# Reading a nanobody interface with a DUF1857 protein

The starting design was a 123-residue nanobody modelled against a bacterial DUF1857 domain-containing protein. Its CDR3 loop reached between the target's strands and helices, while CDR1, CDR2 and part of the framework rested along a helix.

Target sequence: MYALSHAIPVNPPGAEPALTREQVWRGLELKAENAMPFVDGMTQCDVDERSGNTLTRTITFRGTQHREKITLFAPVKVQFERLDGTGWIDNVIIESADGLLLTFTFGITFPGIAEGTAEEQAQGDNMRGAYTGAVAATLNRVRQMVRDGELA

Starting nanobody: EVQLLESGGGEVQPGGSLRLSCAASGFTFSDSYMSWYRQAPGKQREWVSVILSDGKIYYAESVKGRFTISRDNAKNTLYLQMSSLRAEDTAVYYCAKIEYSAYDIVYEIKRYWGQGTLVTVKP

Here is the predicted structure of the unmutated complex.
């Protein structure tokens, strides 16, 4: 399993309005319920089941259907899991000396690619780049919703 | 439409060198992840090397130190310089454009393939 962690400032220089922890958390909750407003290329996002703080949903992303399990540890962490146990990702809101951060940590296997190989490292590096962009886009969507009054 | 055309294959003696080229069109080449794969007779296609859009490079262990991947963004061309060739390097070599998409735990790879160019290392 390839693992990596990265942190993104919630309020980088020039970010307006500045987001609070509560606003970021509410955005993550909304995305868990329906990710379509947050994700280009998503055409389906249906919650299939709920149990306590966990939900299972079916998404169609870039024409391919996937199922994922989401666990909400309010108001701090959202965890996403592949149903077969081969991958997980944590989104965590943290306080730091440099302000509010949204972190992501993933542990994932790449089907058809042997663990501990240079190919796995290349895939992990590609995924880090793509996911950094996706998390930044989520924060930007939340900021737009606050600006537009769609989120308090 | 993505189009990839490999060239430069041929016969070579052990220890020899060849340079493969892949002419690309139908996409923004400089933004793309480009890779070489190869397929020996009766075997599964295997990864050889990749060059990322930021220029970072990875090699399969079996070719490291002998093969060099490079790209020329002005010519939309991917290269594989092969040296110290061995009999086990005999294969059809494929250029590939690699698309990666990730969302949460979703990870998707789409590979666009060329038609391949044959490299034969004579005994």
């Amino acid at each position: 399993m390839y693992a990596l962690s990265h942190a993104i400032p919630v309020n980088p220089p020039g970010a307006e309005p500045a987001l609070t922890r509560e606003q970021v958390w509410r955005g993550l909750e909304l995305k868990a319920e329906n990710a379509m407003p947050f994700v280009d290329g998503m055409t389906q996002c249906d919650v299939d089941e709920r149990s306590g703080n966990t939900l299972t949903r079916t998404i169609t992303f870039r024409g391919t259907q996937h199922r994922e399990k989401i666990t909400l540890f309010a108001p701090v962490k959202v965890q996403f899991e592949r149903l077969d146990g081969t991958g997980w990702i944590d989104n965590v809101i943290i306080e730091s000396a440099d302000g509010l951060l949204l972190t992501f940590t993933f542990g994932i296997t790449f089907p058809g690619i042997a663990e501990g190989t240079a190919e796995e490292q290349a895939q992990g590096d590609n995924m880090r780049g793509a996911y950094t962009g996706a998390v930044a886009a989520t924060l930007n969507r939340v900021r737009q919703m606050v600006r537009d009054g769609e989120l308090a | 439409e993505v189009q990839l055309l490999e060239s430069g294959g041929g016969e070579v003696q052990p220890g020899g060198s060849l340079r493969l080229s892949c002419a690309a069109s139908g996409f923004t080449f400089s933004d793309s992840y480009m890779s070489w794969y190869r397929q020996a007779p009766g075997k599964q296609r295997e990864w050889v090397s990749v060059i990322l859009s930021d220029g970072k490079i990875y090699y399969a262990e079996s070719v490291k130190g002998r093969f060099t991947i490079s790209r020329d963004n002005a010519k939309n061309t991917l290269y594989l310089q092969m040296s110290s060739l061995r009999a086990e390097d005999t294969a059809v070599y494929y250029c590939a454009k690699i698309e990666y998409s990730a969302y949460d735990i979703v990870y998707e790879i789409k590979r666009y393939w060329g038609q391949g160019t044959l490299v034969t290392v004579k005994p």

Numbering is sequential along each chain, with no antibody scheme applied. Binder Y103 and I105 lay in largely hydrophobic patches, and binder D104 paired with target K31 and R57. All structures and binding effects here are computed predictions, with no experiments behind them.

## Variant 1

The likely effect of L to H at position 52, K to Y at 56 and Y to D at 107 was much weaker binding than the start. The variant could not be placed reliably. Binder Y107 had touched target F110, Q123 and M127, a mostly nonpolar setting that may reject a charge, though all three edits remain suspects.

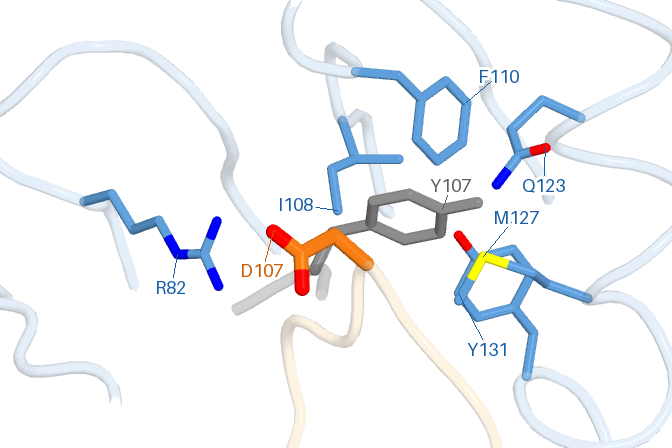
Y to D at 107 near target F110, Q123 and M127, with the old side chain gray, the new one orange and target residues blue. Throughout, dashed lines are the polar contacts of just the one model drawn; only those that persist from model to model count as bonds in the text.

## Variant 2

With K to Q at position 56, Y to E at 58 and Y to T at 103, the binder was expected to bind far less tightly. No dependable binding geometry emerged. Threonine may be too short to replace binder Y103, which had reached target V39, M42, I59 and F61, but that edit was not tested alone.

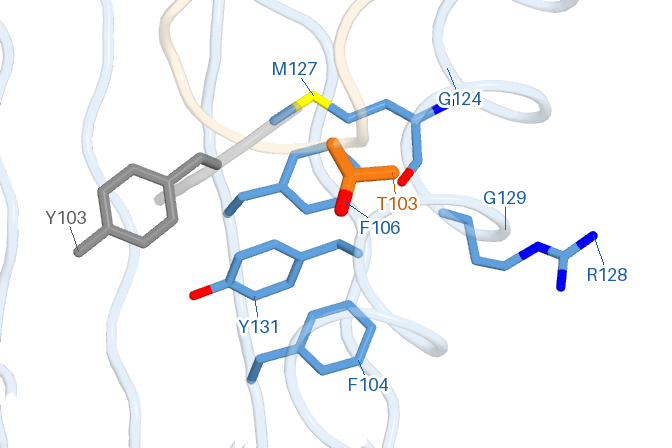
Y to T at 103, with the variant laid onto the earlier pose, near target F104, F106 and Y131.

## Variant 3

When Y to L at position 58, E to Y at 108 and I to L at 109 were introduced, the predicted verdict was impairment. Binder L58 still touched target Q121 and A122. Binder position 108 traded hydrogen bonds to target T64 and H66 for contact with F61 and R62, possibly a poor exchange.

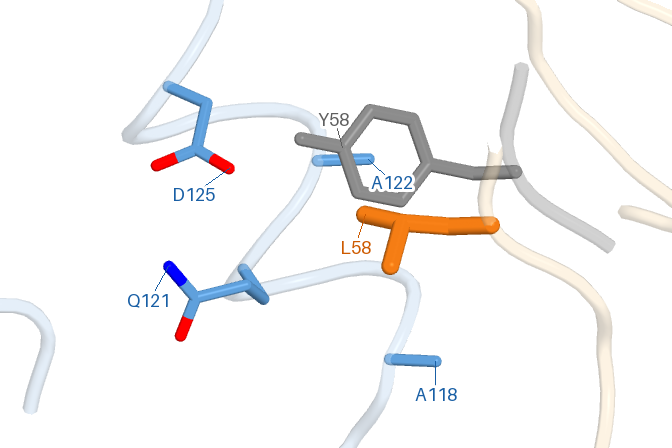
Y to L at 58 beside target Q121, A122 and D125.

## Variant 4

This variant combined Y to R at position 33, Y to H at 58 and I to L at 105. Predicted verdict: a large loss. Binder R33 and H58 added hydrogen bonds to the target helix, and L105 kept most of isoleucine's neighbours. Elsewhere, binder Y103 lost touch with target I59 and F61, so poorer loop seating may have outweighed the new bonds.

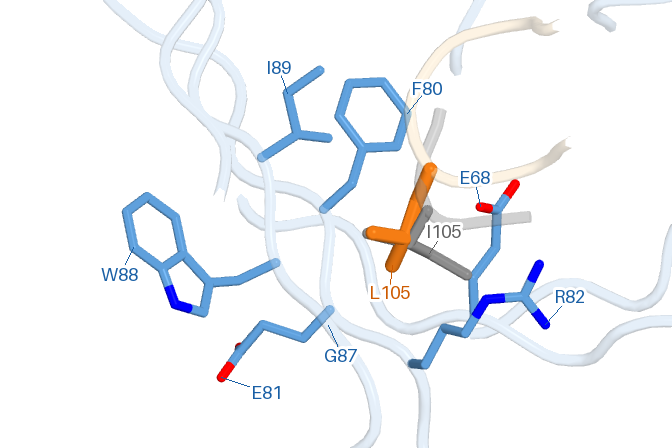
I to L at 105 among target F80, R82, W88 and I89.

## Variant 5

Taken together, Y to W at position 103, D to F at 104 and I to M at 105 appeared to strongly disfavor predicted binding. Hydrophobic contacts persisted, but the salt bridges to target K31 and R57 disappeared, along with hydrogen bonds to R57 and R82. Nonpolar bulk seemed a poor substitute for these pairings.

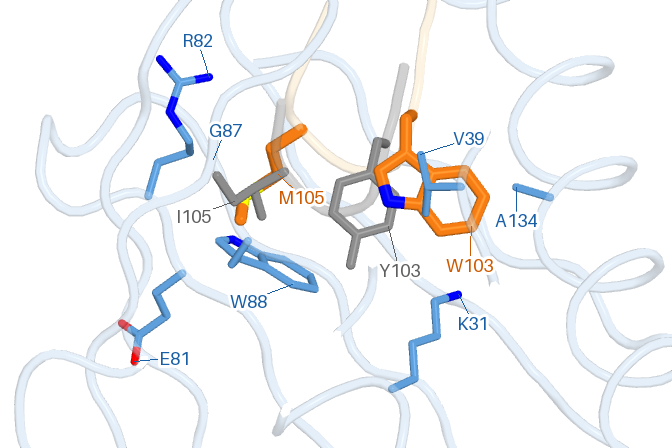
I to M at 105 and Y to W at 103 near target K31, V39, R82 and W88.

## Variant 6

According to the model, S to G at position 101, Y to W at 103 and E to R at 108 likely diminished binding greatly. The pose was too uncertain to interpret. The original residues had all made hydrogen bonds, to target R62, R57, T64 and H66, and disrupting those could have contributed.

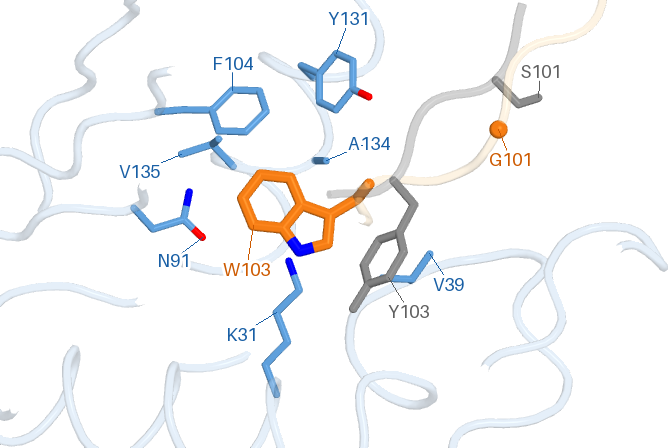
Y to W at 103 and S to G at 101 near target K31, V39 and Y131.

## Variant 7

The likely effect of Y to L at position 100 was stronger modelled binding. Tyrosine had touched target Q123 and N126, whereas leucine lay against N126, M127 and A130. The methionine and alanine plausibly suited its nonpolar side chain. This variant became the current lead.

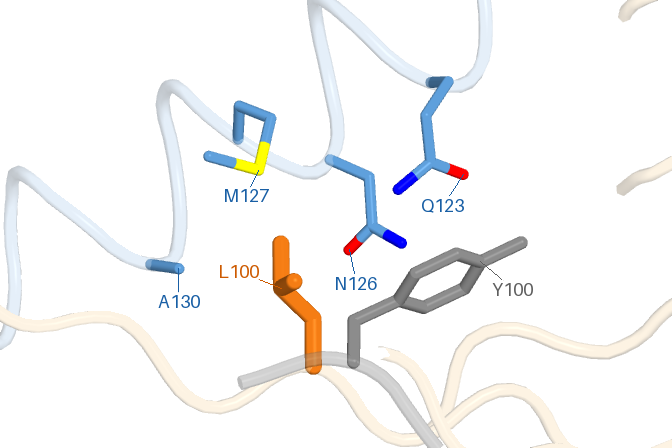
Y to L at 100 beside target Q123, N126, M127 and A130.

## Variant 8

With L to Y at position 100, D to E at 104 and Y to P at 107, the binder was expected to bind less tightly than the current lead. Binder E104 kept the salt bridge to target K31 but not R57, and binder P107 touched target M127 but not I108. Those losses, or giving up the leucine, might have been responsible.

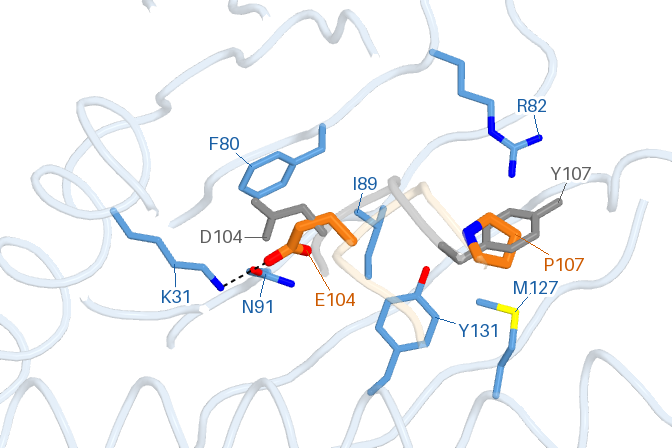
D to E at 104 and Y to P at 107 near target K31, F80 and M127.

## Variant 9

When L to N at position 52, L to Y at 100 and Y to P at 107 were introduced, the predicted verdict was a large improvement. Binder L52 had rested against target D125; now binder N52 and Y100 both hydrogen-bonded to target N126. Binder P107 nestled against target I108, F110 and M127, perhaps also stiffening the loop. All three edits were carried forward.

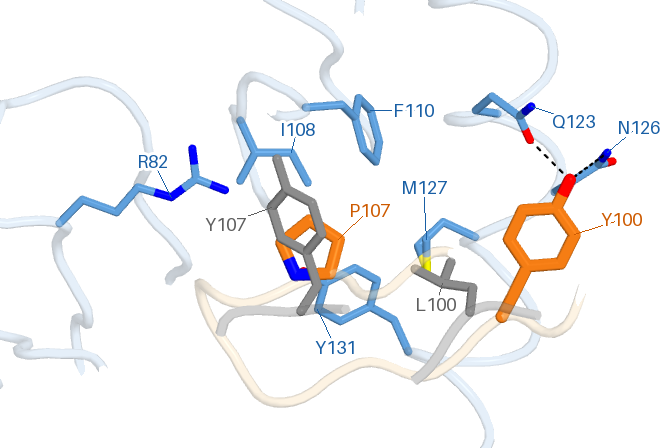
Y to P at 107 and L to Y at 100 near target I108, F110, N126 and M127.

## Variant 10

This variant combined Y to A at position 33, N to L at 52 and P to Y at 107. Predicted verdict: a large loss. Target N126 lost its hydrogen bonds from binder positions 52 and 100, and the small alanine hardly reached it. This suggests that surrounding N126 mattered, although removing the proline may also have hurt.

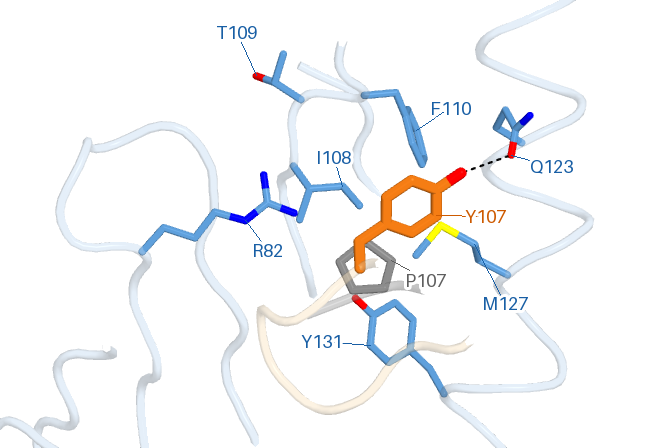
P to Y at 107 beside target I108, F110, Q123 and M127.

## Variant 11

Taken on its own, I to G at position 105 appeared to disfavor predicted binding. Isoleucine had contacted a target patch including E68, F80, R82, W88 and I89. Glycine offered only a backbone hydrogen bond to target Y131, probably leaving that patch unfilled and the loop looser.

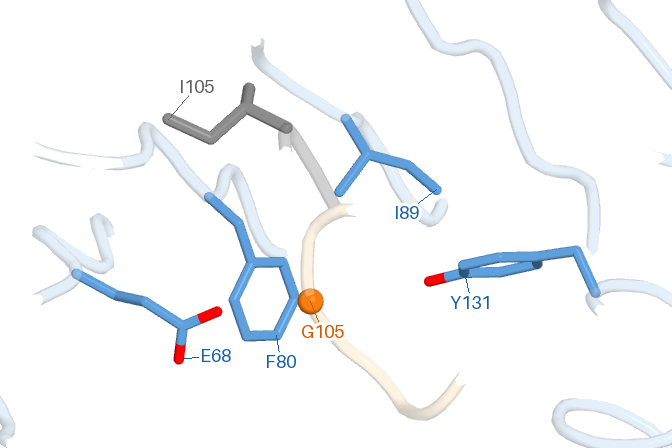
I to G at 105, with the old binder laid onto the new pose, near target E68, F80, I89 and Y131.

## Variant 12

According to the model, I to S at position 105 likely had little effect on binding. Serine gave up target W88 and I89 but still touched F80 and R82, and it hydrogen-bonded to target E68. Polar bonding apparently compensated for the smaller side chain. The current lead kept isoleucine.

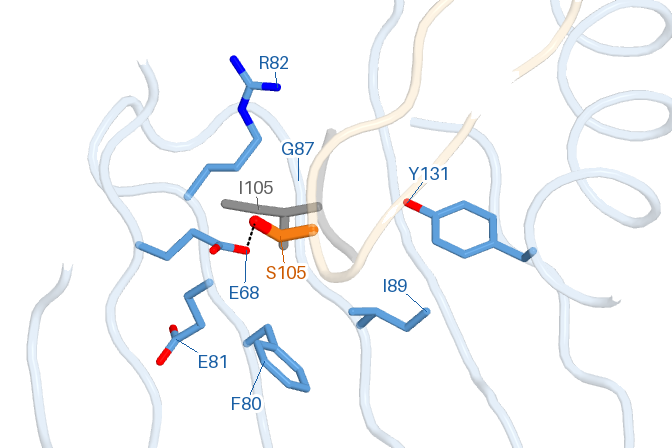
I to S at 105 beside target E68, F80 and R82.

## Variant 13

The likely effect of D to E at position 104 was stronger modelled binding. The longer side chain gave up target R57 but kept the K31 salt bridge, reached I89 and hydrogen-bonded to N91. Its charge also no longer sat close to target E68, probably easing repulsion.

This became the current lead. It differed from variant 8 only at binder position 52, which isolates asparagine's predicted advantage over leucine in this setting.

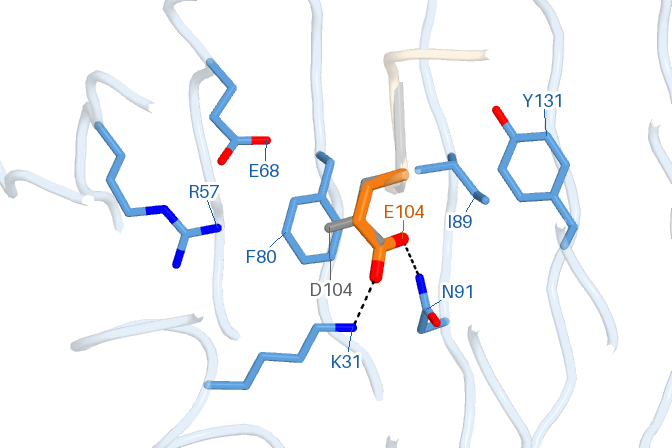
D to E at 104 among target K31, R57, E68 and N91.

## Variant 14

With Y to F at position 59, I to L at 105 and V to I at 106, the binder was expected to bind about as tightly. Binder position 59 stayed peripheral, while L105 and I106 kept the old contacts and added target I89 and I59, respectively. These conservative edits seemed to preserve the fit, and none was carried forward.

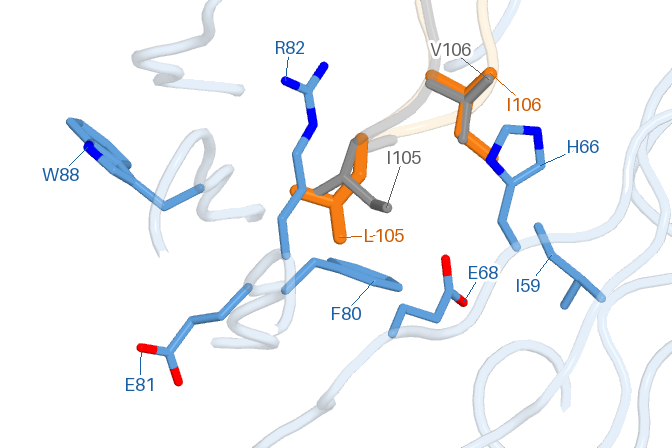
I to L at 105 and V to I at 106 near target I59, H66, F80 and W88.

## Variant 15

When Y to N at position 100, Y to L at 103 and I to V at 109 were introduced, the predicted verdict was severe impairment. Binder L103 kept the hydrophobic contacts but had no hydroxyl for target R57 and E68. Binder N100 lost target N126, and binder V109 lost target M127, so the cost may have been shared.

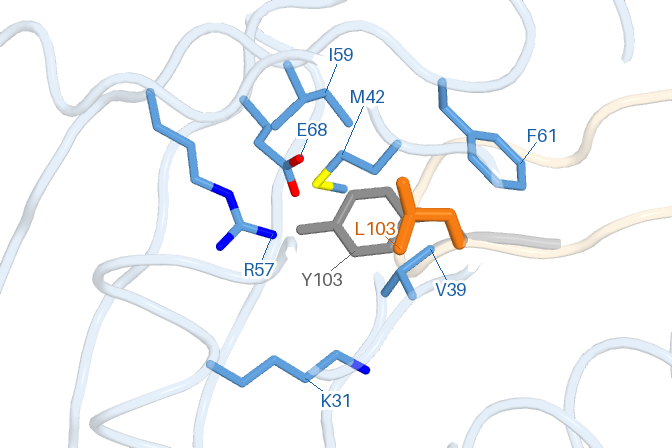
Y to L at 103 among target V39, M42, R57 and E68.

## Variant 16

This variant changed E to W at position 104. Predicted verdict: a large loss. Tryptophan retained the contacts with target F80, I89, N91 and Y131 but could not form a salt bridge with K31. The missing charge is a plausible cause, perhaps compounded by bulk.

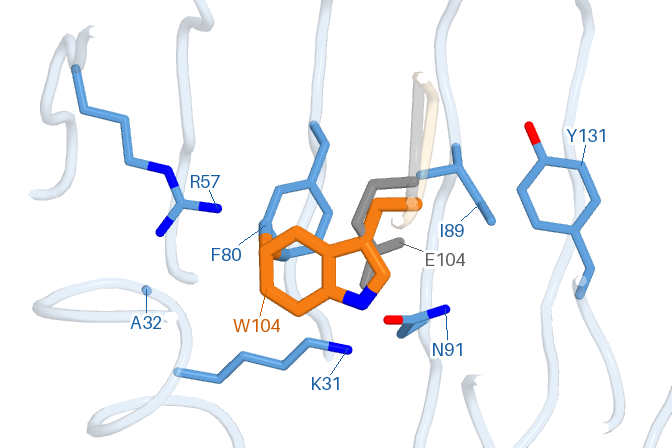
E to W at 104 among target K31, F80, I89 and N91.

## What this target wants

The best design was variant 13, predicted to bind far better than the start and with a confidently modelled interface. It carried L to N at position 52, D to E at 104 and Y to P at 107.

Final nanobody: EVQLLESGGGEVQPGGSLRLSCAASGFTFSDSYMSWYRQAPGKQREWVSVINSDGKIYYAESVKGRFTISRDNAKNTLYLQMSSLRAEDTAVYYCAKIEYSAYEIVPEIKRYWGQGTLVTVKP

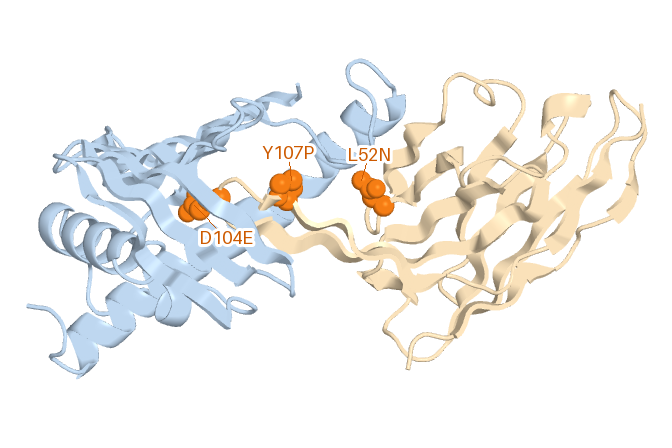
The final complex, with the target pale blue, the binder pale orange and side chains that differ from the start as orange spheres.

The predictions favor a CDR3 that combines hydrophobic packing with specific polar partners. At binder position 103, they favor tyrosine, whose ring meets target V39, M42, I59 and F61 while its hydroxyl reaches R57 and E68. At 104 they favor an acid, preferably glutamate, facing target K31. Binder position 105 appears more tolerant, accepting isoleucine, a hydrogen-bonding serine or, in one combination, leucine.

Along the target helix, the favored arrangement surrounds target N126 with binder Y33, N52 and Y100, although leucine at 100 did better than tyrosine in the starting context. A compact, nonpolar proline at binder position 107 covers target I108, F110 and M127.

The predictions argue against tryptophan at binder position 104 and glycine at 105. Replacing binder Y103 or placing an acid at 107 also looks risky, though those warnings rest on combined edits.